# Editing a minibinder against a Chloroflexota GP-PDE domain-containing protein

The surface covered by this binder was built from helical segments and the loops beside them, on a GP-PDE domain-containing protein from Chloroflexota. It offered a mixture of aromatic, aliphatic and charged side chains. Nothing here rests on a binding measurement: every structure and every effect was predicted.

The target sequence, which may be one domain of the protein: MNGFLLSQRPLVIAHRGASRYAPENTLAAFRLAAEQGADAVELDAKLSADGEVVVIHDPTTDRTTGFRGEVRQLSLGQLKSLDAGSFFSTQFKGESIPTLAEVFEAVGEHVLINVELTNYTSPGDALVEKVAALVKKYNLEERVLFSSFHPLNLIRARRLLPQVPTAILALPGRAGWWARAGWMRQVSPWFVHPYFTDTTARYVARQHTYNRRVNVWTVNELEDMLRLVKDGVDGLITDDPPTARQALATA

The starting binder, 92 residues long: SIEEGVKFIEKLIKAIIKFELDEKDRLILNMAGIKFLKSFGFTKDEILEALKLLKKKLKEKGEFTEEVEALLKFFEKFVEFFGDDDFDDDDD

Computed backbone of the complex, before any changes:
Amino acid sequence: MNGFLLSQRPLVIAHRGASRYAPENTLAAFRLAAEQGADAVELDAKLSADGEVVVIHDPTTDRTTGFRGEVRQLSLGQLKSLDAGSFFSTQFKGESIPTLAEVFEAVGEHVLINVELTNYTSPGDALVEKVAALVKKYNLEERVLFSSFHPLNLIRARRLLPQVPTAILALPGRAGWWARAGWMRQVSPWFVHPYFTDTTARYVARQHTYNRRVNVWTVNELEDMLRLVKDGVDGLITDDPPTARQALATA
Amino acid sequence: SIEEGVKFIEKLIKAIIKFELDEKDRLILNMAGIKFLKSFGFTKDEILEALKLLKKKLKEKGEFTEEVEALLKFFEKFVEFFGDDDFDDDDD
Repeated sequence: MNGFLLSQRPLVIAHRGASRYAPENTLAAFRLAAEQGADAVELDAKLSADGEVVVIHDPTTDRTTGFRGEVRQLSLGQLKSLDAGSFFSTQFKGESIPTLAEVFEAVGEHVLINVELTNYTSPGDALVEKVAALVKKYNLEERVLFSSFHPLNLIRARRLLPQVPTAILALPGRAGWWARAGWMRQVSPWFVHPYFTDTTARYVARQHTYNRRVNVWTVNELEDMLRLVKDGVDGLITDDPPTARQALATA
Repeated sequence: SIEEGVKFIEKLIKAIIKFELDEKDRLILNMAGIKFLKSFGFTKDEILEALKLLKKKLKEKGEFTEEVEALLKFFEKFVEFFGDDDFDDDDD
């Protein structure tokens, strides 16, 4: 049975790793999340120009590396040459953009992994197939959850790995209304990942009547974490795993 | 805009063809697509106008095949049956 479904208490899910304390979407951030006692990490997967699965949030490289380029137009070698740590702090100088394989090797046996399928600028590309192949290669089907804002990614993921849970992500407010609707159980029958300000006790209770779990993003303030735990959420997606663990211990 | 709706519907139909989606998955993607457009303020009539413009665009490009026509007819019927519904009661 998949580890995202087994927890009896809310999961602490490290958003892009322990990203309050280390550079987002790097091995340093993922390893730190495991050390801080996170149950899972969340990460953003895209394809490089040469078809490698890399871990980075933006479609461009400039925010986290200082180099202006599109991820899908750079080879793995070019991406690996970039410093993905110094934007956060000089002590992380030399952290690279990891491949998904490197993340699986580094932490796949220590934490659960929520892979967000983030090919939003090229939604027909081979990302889903390549990610699915890596999950199978590393035997991580029971430790991975796929999320996306785009239901096509979830449809494709369900066809390739029907035993791996999927989660539709919902944007805040009106833009996310369609993704929060119960009809979306067709592509994400076991999970929904709404924005935390849209998540009420009533919404959580309704999802639970469908046997559907609710992981909320991105929750960084203790007050919000305490409210959401009281409301019955199944996971906190956070930049700050220690604060989330504090919230769970206090509840 | 109507033009953004045209691009969206075109991408949806092309994905259905490229990935050879079966009837169940076509229904899922069409419903999600219609709900997505409505969440950004598209009315039923605006969606139908975008569809009309897409048909014209594809005919001019020589891309209005029997398969494309069938998919667009299915999408149109779905908009007609779904497009007056605001939302079900299990929305937030």

Each variant was made from the best design so far and compared with it. Residues numbered above 92 belong to the target, and all others named here belong to the binder.

## 1. S39L

The first edit replaced a serine in the binder's second helix with leucine. The starting design could not be placed reliably on the target, so S39 had no known partners.

The edit was predicted to be deleterious and was dropped. The variant had no dependable placement either, leaving no contacts to explain the result.

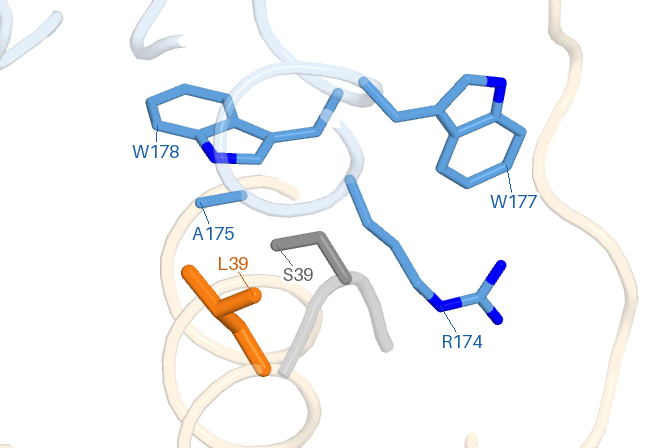
Close-up of S39L near target R174, A175, W177 and W178, with the old side chain in gray, the new one in orange and the target's residues in blue. The close-ups each come from a single predicted structure, whose polar contacts are dashed; a bond that most other predictions lack is treated as absent in the text.

## 2. K35F

One turn earlier in the same helix, K35, likewise without assignable contacts, became phenylalanine.

This was predicted to be beneficial, and the variant became the best design so far. The binder now took up a defined position, with F35 lying against target W177, W178 and W183. An aromatic ring probably suited this cluster because it offers the indoles a broad nonpolar face, without the cost of stripping water from a charged amine.

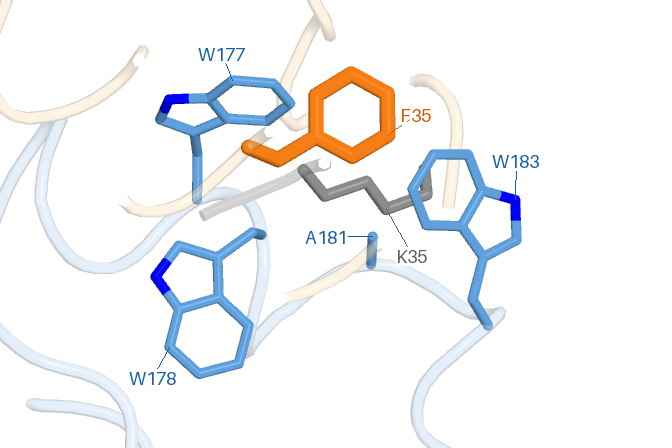
K35F with target W177, W178, A181 and W183.

## 3. L21Q

Binder L21, in the loop between the first two helices, only grazed target L152, I155 and R159. It was changed to glutamine.

The edit was predicted to be strongly deleterious and was discarded. The model could no longer settle on a binding arrangement. An amide may have been a poor neighbour for the target's aliphatic side chains, though such light contacts hardly explain so large an effect.

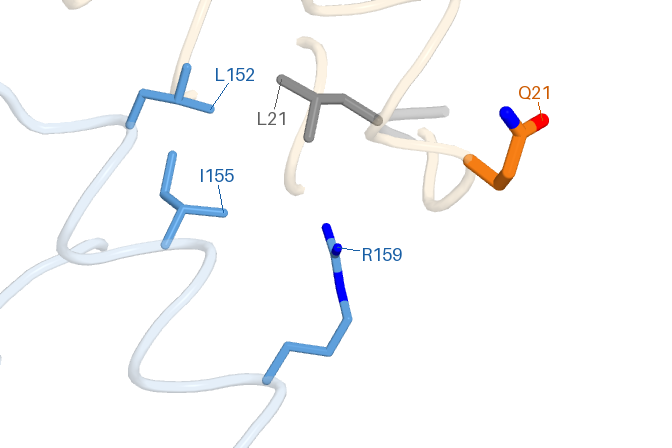
L21Q beside target L152, I155 and R159.

## 4. F19A and D92G

F19, in the binder's first helix, rested against target G124, L152 and R156, and its backbone formed a hydrogen bond with R159. The C-terminal D92 was hydrogen-bonded to target Q207. They became alanine and glycine, respectively.

Together the edits were predicted to be strongly deleterious, and neither was kept. No reliable complex remained. Losing the ring's large contact surface was a plausible cause, but the terminal carboxylate side chain went at the same time, and the two effects could not be separated.

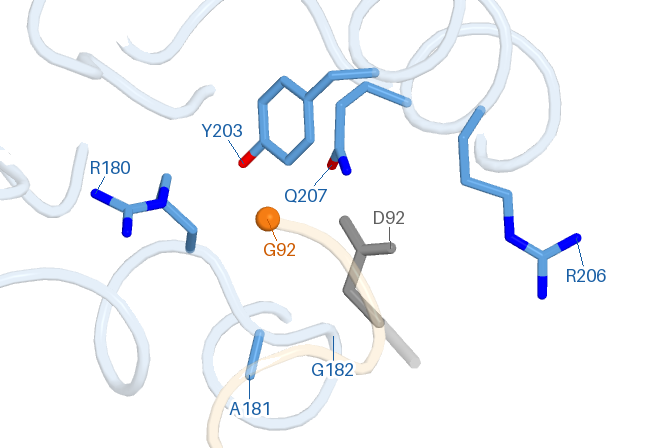
D92G overlaid on the earlier design's pose, near target G182, Y203, R206 and Q207.

## 5. L29K

L29, in the binder's second helix, leaned on target L152. This variant put lysine there.

Lysine was predicted to be strongly deleterious, so leucine stayed. The binder lost its defined position, probably because a charge had been brought up against a nonpolar side chain that could not compensate it.

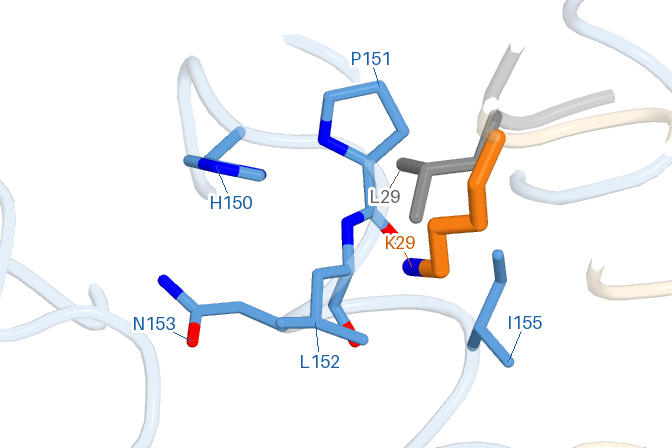
L29K overlaid on the earlier design's pose, with target H150, P151, L152 and I155.

## 6. L21A

Binder L21, with its glancing contacts to target L152, I155 and R159, was next shortened to alanine.

This too was predicted to be strongly deleterious and was set aside. Again the complex was left undetermined. Since alanine adds no polar group, polarity could not be the whole story at this position. The bulk of leucine may have helped to seat the loop in this version of the binder.

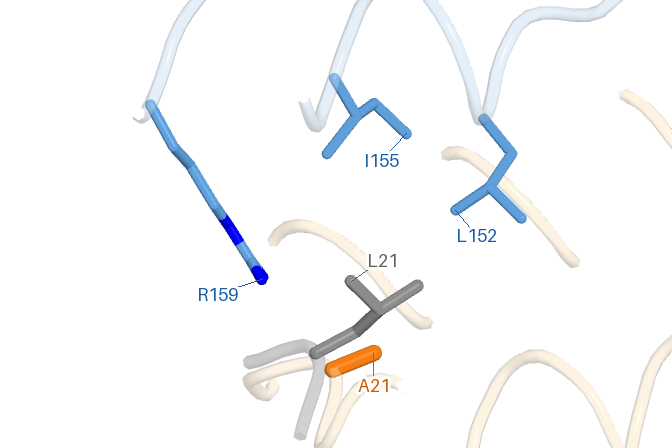
L21A next to target L152, I155 and R159.

## 7. L29P

Here binder L29, the partner of target L152, was exchanged for proline.

The exchange was predicted to be strongly deleterious and went no further. No trustworthy placement emerged. Proline lacks the backbone NH that a helix needs and has little of leucine's reach, so it may have disturbed both the helix and the contact.

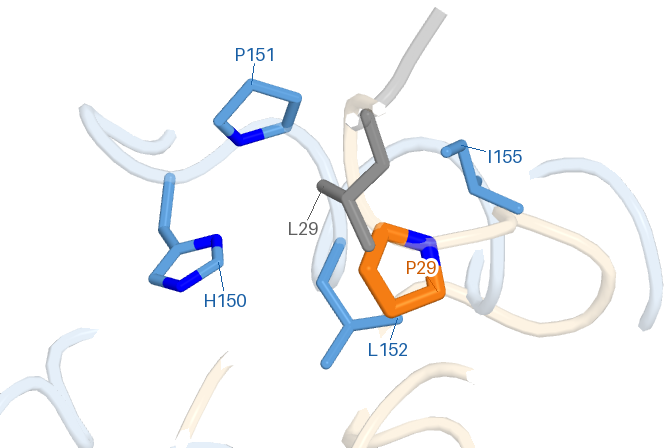
L29P overlaid on the earlier design's pose, near target H150, P151, L152 and I155.

## 8. M31K

M31, in the binder's second helix, lay against target W183 and was changed to lysine.

The change was predicted to be beneficial and joined K35F in the best design so far. K31 kept the contact with W183, and neighbouring binder A32 gained one with the same tryptophan. Lysine can lay its methylene groups along an indole while keeping its amine in water, which may be why a charge was acceptable here. The improvement might also reflect a small shift in how the helix sat.

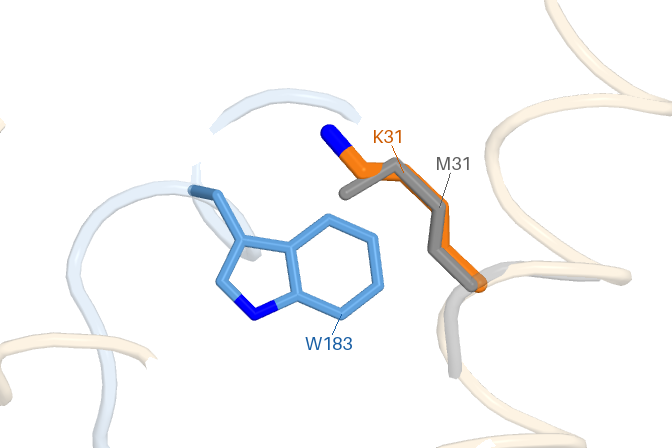
M31K against target W183.

## 9. A32F and D91L

Binder A32 touched target W178 and W183, while D91, in the binder's fifth helix, only brushed G182, R206 and Y210. They became phenylalanine and leucine, respectively.

The pair was predicted to be strongly beneficial, and both edits were carried forward. F32 reached target H150 and P151 as well as W178. L91 settled against W177 and formed a backbone-to-backbone hydrogen bond with G182. Elsewhere, binder K11 gained a hydrogen bond to the backbone of target T121 and a contact with P123, and binder L29 picked up P151.

The new ring appeared to bridge the tryptophan cluster and the patch around P151, while leucine gave W177 a nonpolar partner in place of a nearby carboxylate. Either edit, or both, could have produced the gain.

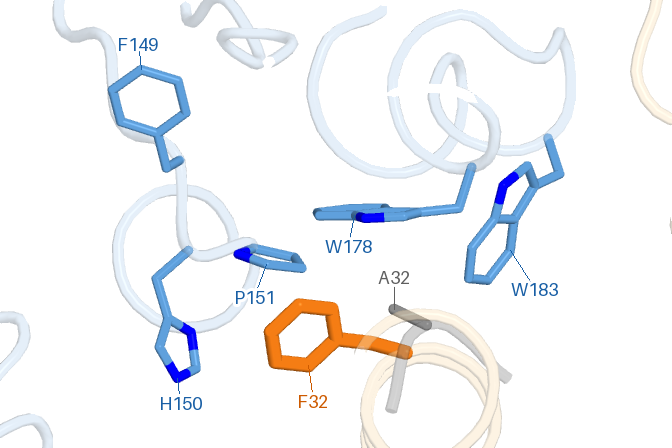
A32F among target F149, H150, P151, W178 and W183.

## 10. I28R and K38L

Both edits fell in the binder's second helix, where I28 sat against target Q186 and V187, and K38 made marginal contact with R174. I28 became arginine and K38 leucine.

This combination was predicted to be strongly deleterious and was rejected. The binder could no longer be positioned with any certainty. A long, charged arginine beside V187 seemed the likelier culprit, given how little K38 had touched, but neither edit was tested alone.

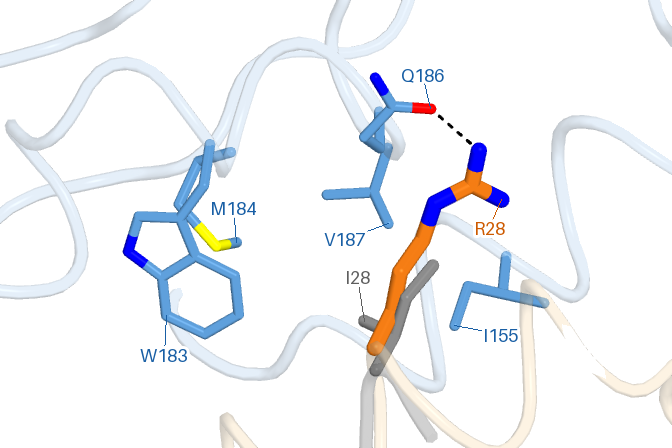
I28R with target I155, W183, M184, Q186 and V187.

## 11. K11R and L29I

K11, in the binder's first helix, was hydrogen-bonded to the backbone of target T121 and lay along P123. Binder L29 by now contacted P151, L152 and I155. They were changed to arginine and isoleucine, respectively.

The variant was predicted to be neutral, and the best design so far stood. I29 kept all of leucine's partners. R11 kept P123 but lost the hydrogen bond, and a salt bridge appeared between binder D90 and target R206. Set beside the lysine and proline variants, this suggested that position 29 needed a sizeable aliphatic side chain, with some freedom in its branching.

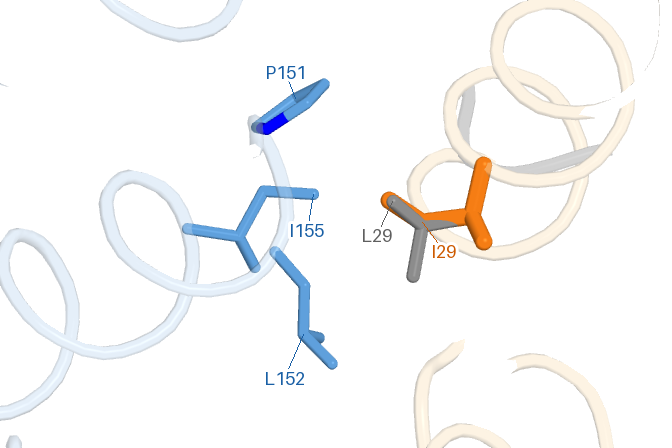
L29I facing target P151, L152 and I155.

## 12. L12I and L21Y

L12, in the binder's first helix, just reached target H150, and binder L21 now rested on L152. L12 became isoleucine and L21 tyrosine.

These edits were predicted to be strongly deleterious, and both were dropped. I12 made no persistent contact with the target. Y21 spread across L152, I155 and R156, and binder A15 gained a contact with L152 while F19 lost its own. Tyrosine may have crowded F19 away, or the beta-branched isoleucine may have unsettled the first helix. A wider footprint at position 21 did not ensure a better design.

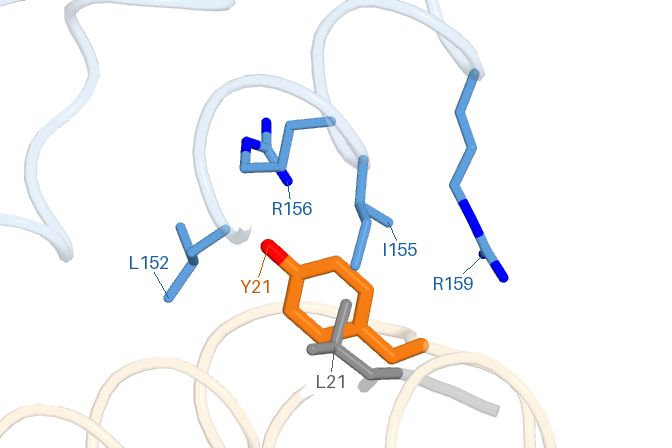
L21Y with target L152, I155, R156 and R159.

## 13. F32E

Binder F32, nestled against target H150, P151 and W178, was replaced by glutamate.

Glutamate was predicted to be strongly deleterious, and the phenylalanine was retained. The variant had no well-defined binding mode. Since even alanine here had allowed one in earlier designs, the damage probably came from burying a carboxylate in a largely nonpolar site as well as from removing the ring.

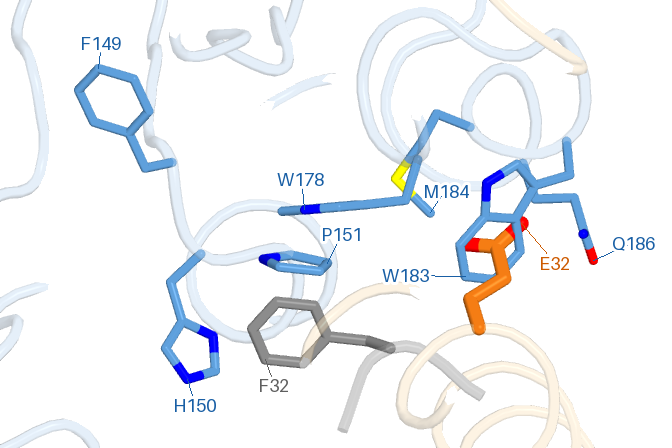
F32E overlaid on the earlier design's pose, among target F149, H150, P151, W178 and W183.

## 14. L21F and L91V

Binder L21, in contact with target L152, became phenylalanine. Binder L91, which lay on W177 and shared a backbone hydrogen bond with G182, became valine.

The net effect was predicted to be neutral, so the leucines stayed. F21 covered target L152, I155, R156 and R159. V91 touched W177 and A181 but lacked the hydrogen bond. Both positions seemed to accept another nonpolar residue, although a gain at one could have masked a loss at the other. This also argued against ring size alone as the trouble in the tyrosine variant.

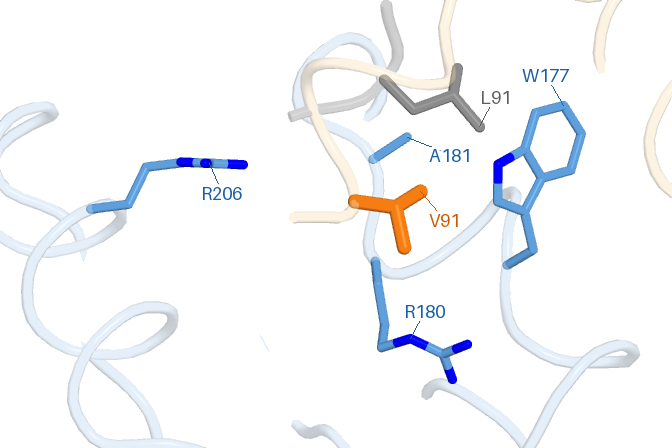
L91V near target W177, R180, A181 and R206, with the old binder overlaid on the new pose.

## 15. F19L and L21G

Binder F19 contacted target G124, L152 and R156, with L21 sharing L152. They were reduced to leucine and glycine, respectively.

The double edit was predicted to be deleterious and was not adopted. L19 touched L152 and R159, G21 only skimmed R159, and the backbone of binder E20 gained a hydrogen bond to that arginine. Thinner nonpolar cover around L152 probably accounted for the decline. The binder nevertheless held a defined position, unlike the earlier alanine and glutamine variants at 21, perhaps because F32 and L91 now helped to anchor it.

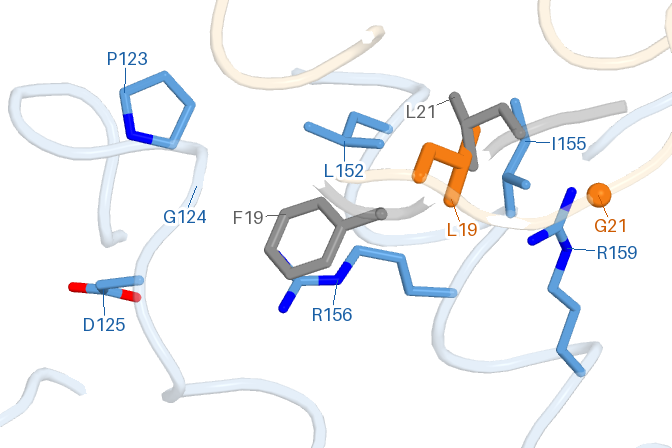
F19L and L21G near target G124, L152, I155, R156 and R159.

## 16. K38I and S39G

In the binder's second helix, K38 lightly touched target R174, while S39 lay against A175 and was hydrogen-bonded to its backbone. K38 became isoleucine and S39 glycine.

The pair was predicted to be beneficial and was kept. The backbone of I38 formed a hydrogen bond with R174, and G39 made only faint contacts with R174, A175 and W177. Removing a positive charge near the arginine may have helped. So may the extra room at 39, which would fit the poorer showing of leucine there, but the two contributions were not isolated.

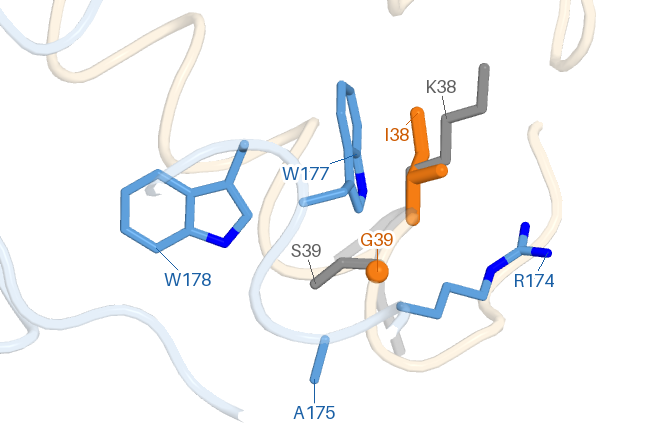
K38I and S39G beside target R174, A175, W177 and W178.

## What this target wants from a binder

The best design overall came from variant 16 and carried M31K, A32F, K35F, K38I, S39G and D91L. It was predicted to be far better than the start, with an interface modelled with confidence.

Its sequence: SIEEGVKFIEKLIKAIIKFELDEKDRLILNKFGIFFLIGFGFTKDEILEALKLLKKKLKEKGEFTEEVEALLKFFEKFVEFFGDDDFDDDLD

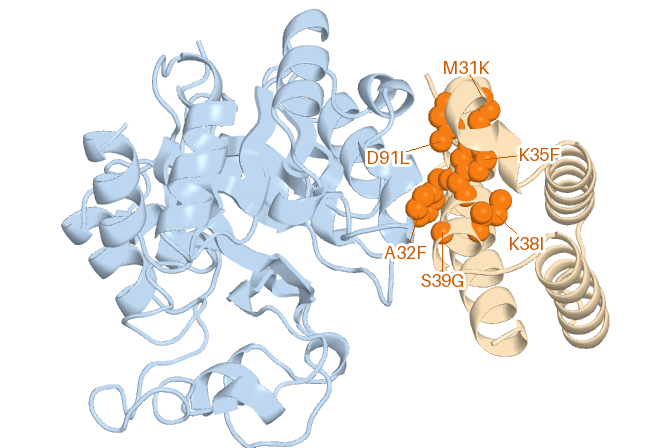
The whole final complex, with the target in pale blue, the binder in pale orange and the side chains that differ from the start as orange spheres.

The predictions favored aromatic and aliphatic cover for target W177, W178 and W183. Binder F35 was the clearest case, supported by an edit made alone, while F32 linked this cluster to H150 and P151. Binder F36, F87 and L91 added to the cover, and the long chain of K31 suited W183.

Around target P151, L152 and I155, the predictions favored leucine or isoleucine at binder position 29 and bulky nonpolar residues at 19 and 21. On the flanks, binder I28 met Q186 and V187, and F40 met L171 and A175. Near R174 and A175, the preferred pairing was an uncharged residue at 38 with glycine at 39.

The modelled hydrogen bonds mostly involved the target's backbone: binder K11 to T121, K18 to G124, L91 to W183 and D92 to G182. The backbone of binder I38 also engaged R174.

The predictions argued against charge at binder positions 29 and 32, and probably 28, against proline at 29, and against leucine at 39. They also disfavored shrinking the 19 and 21 pair or putting glutamine at 21.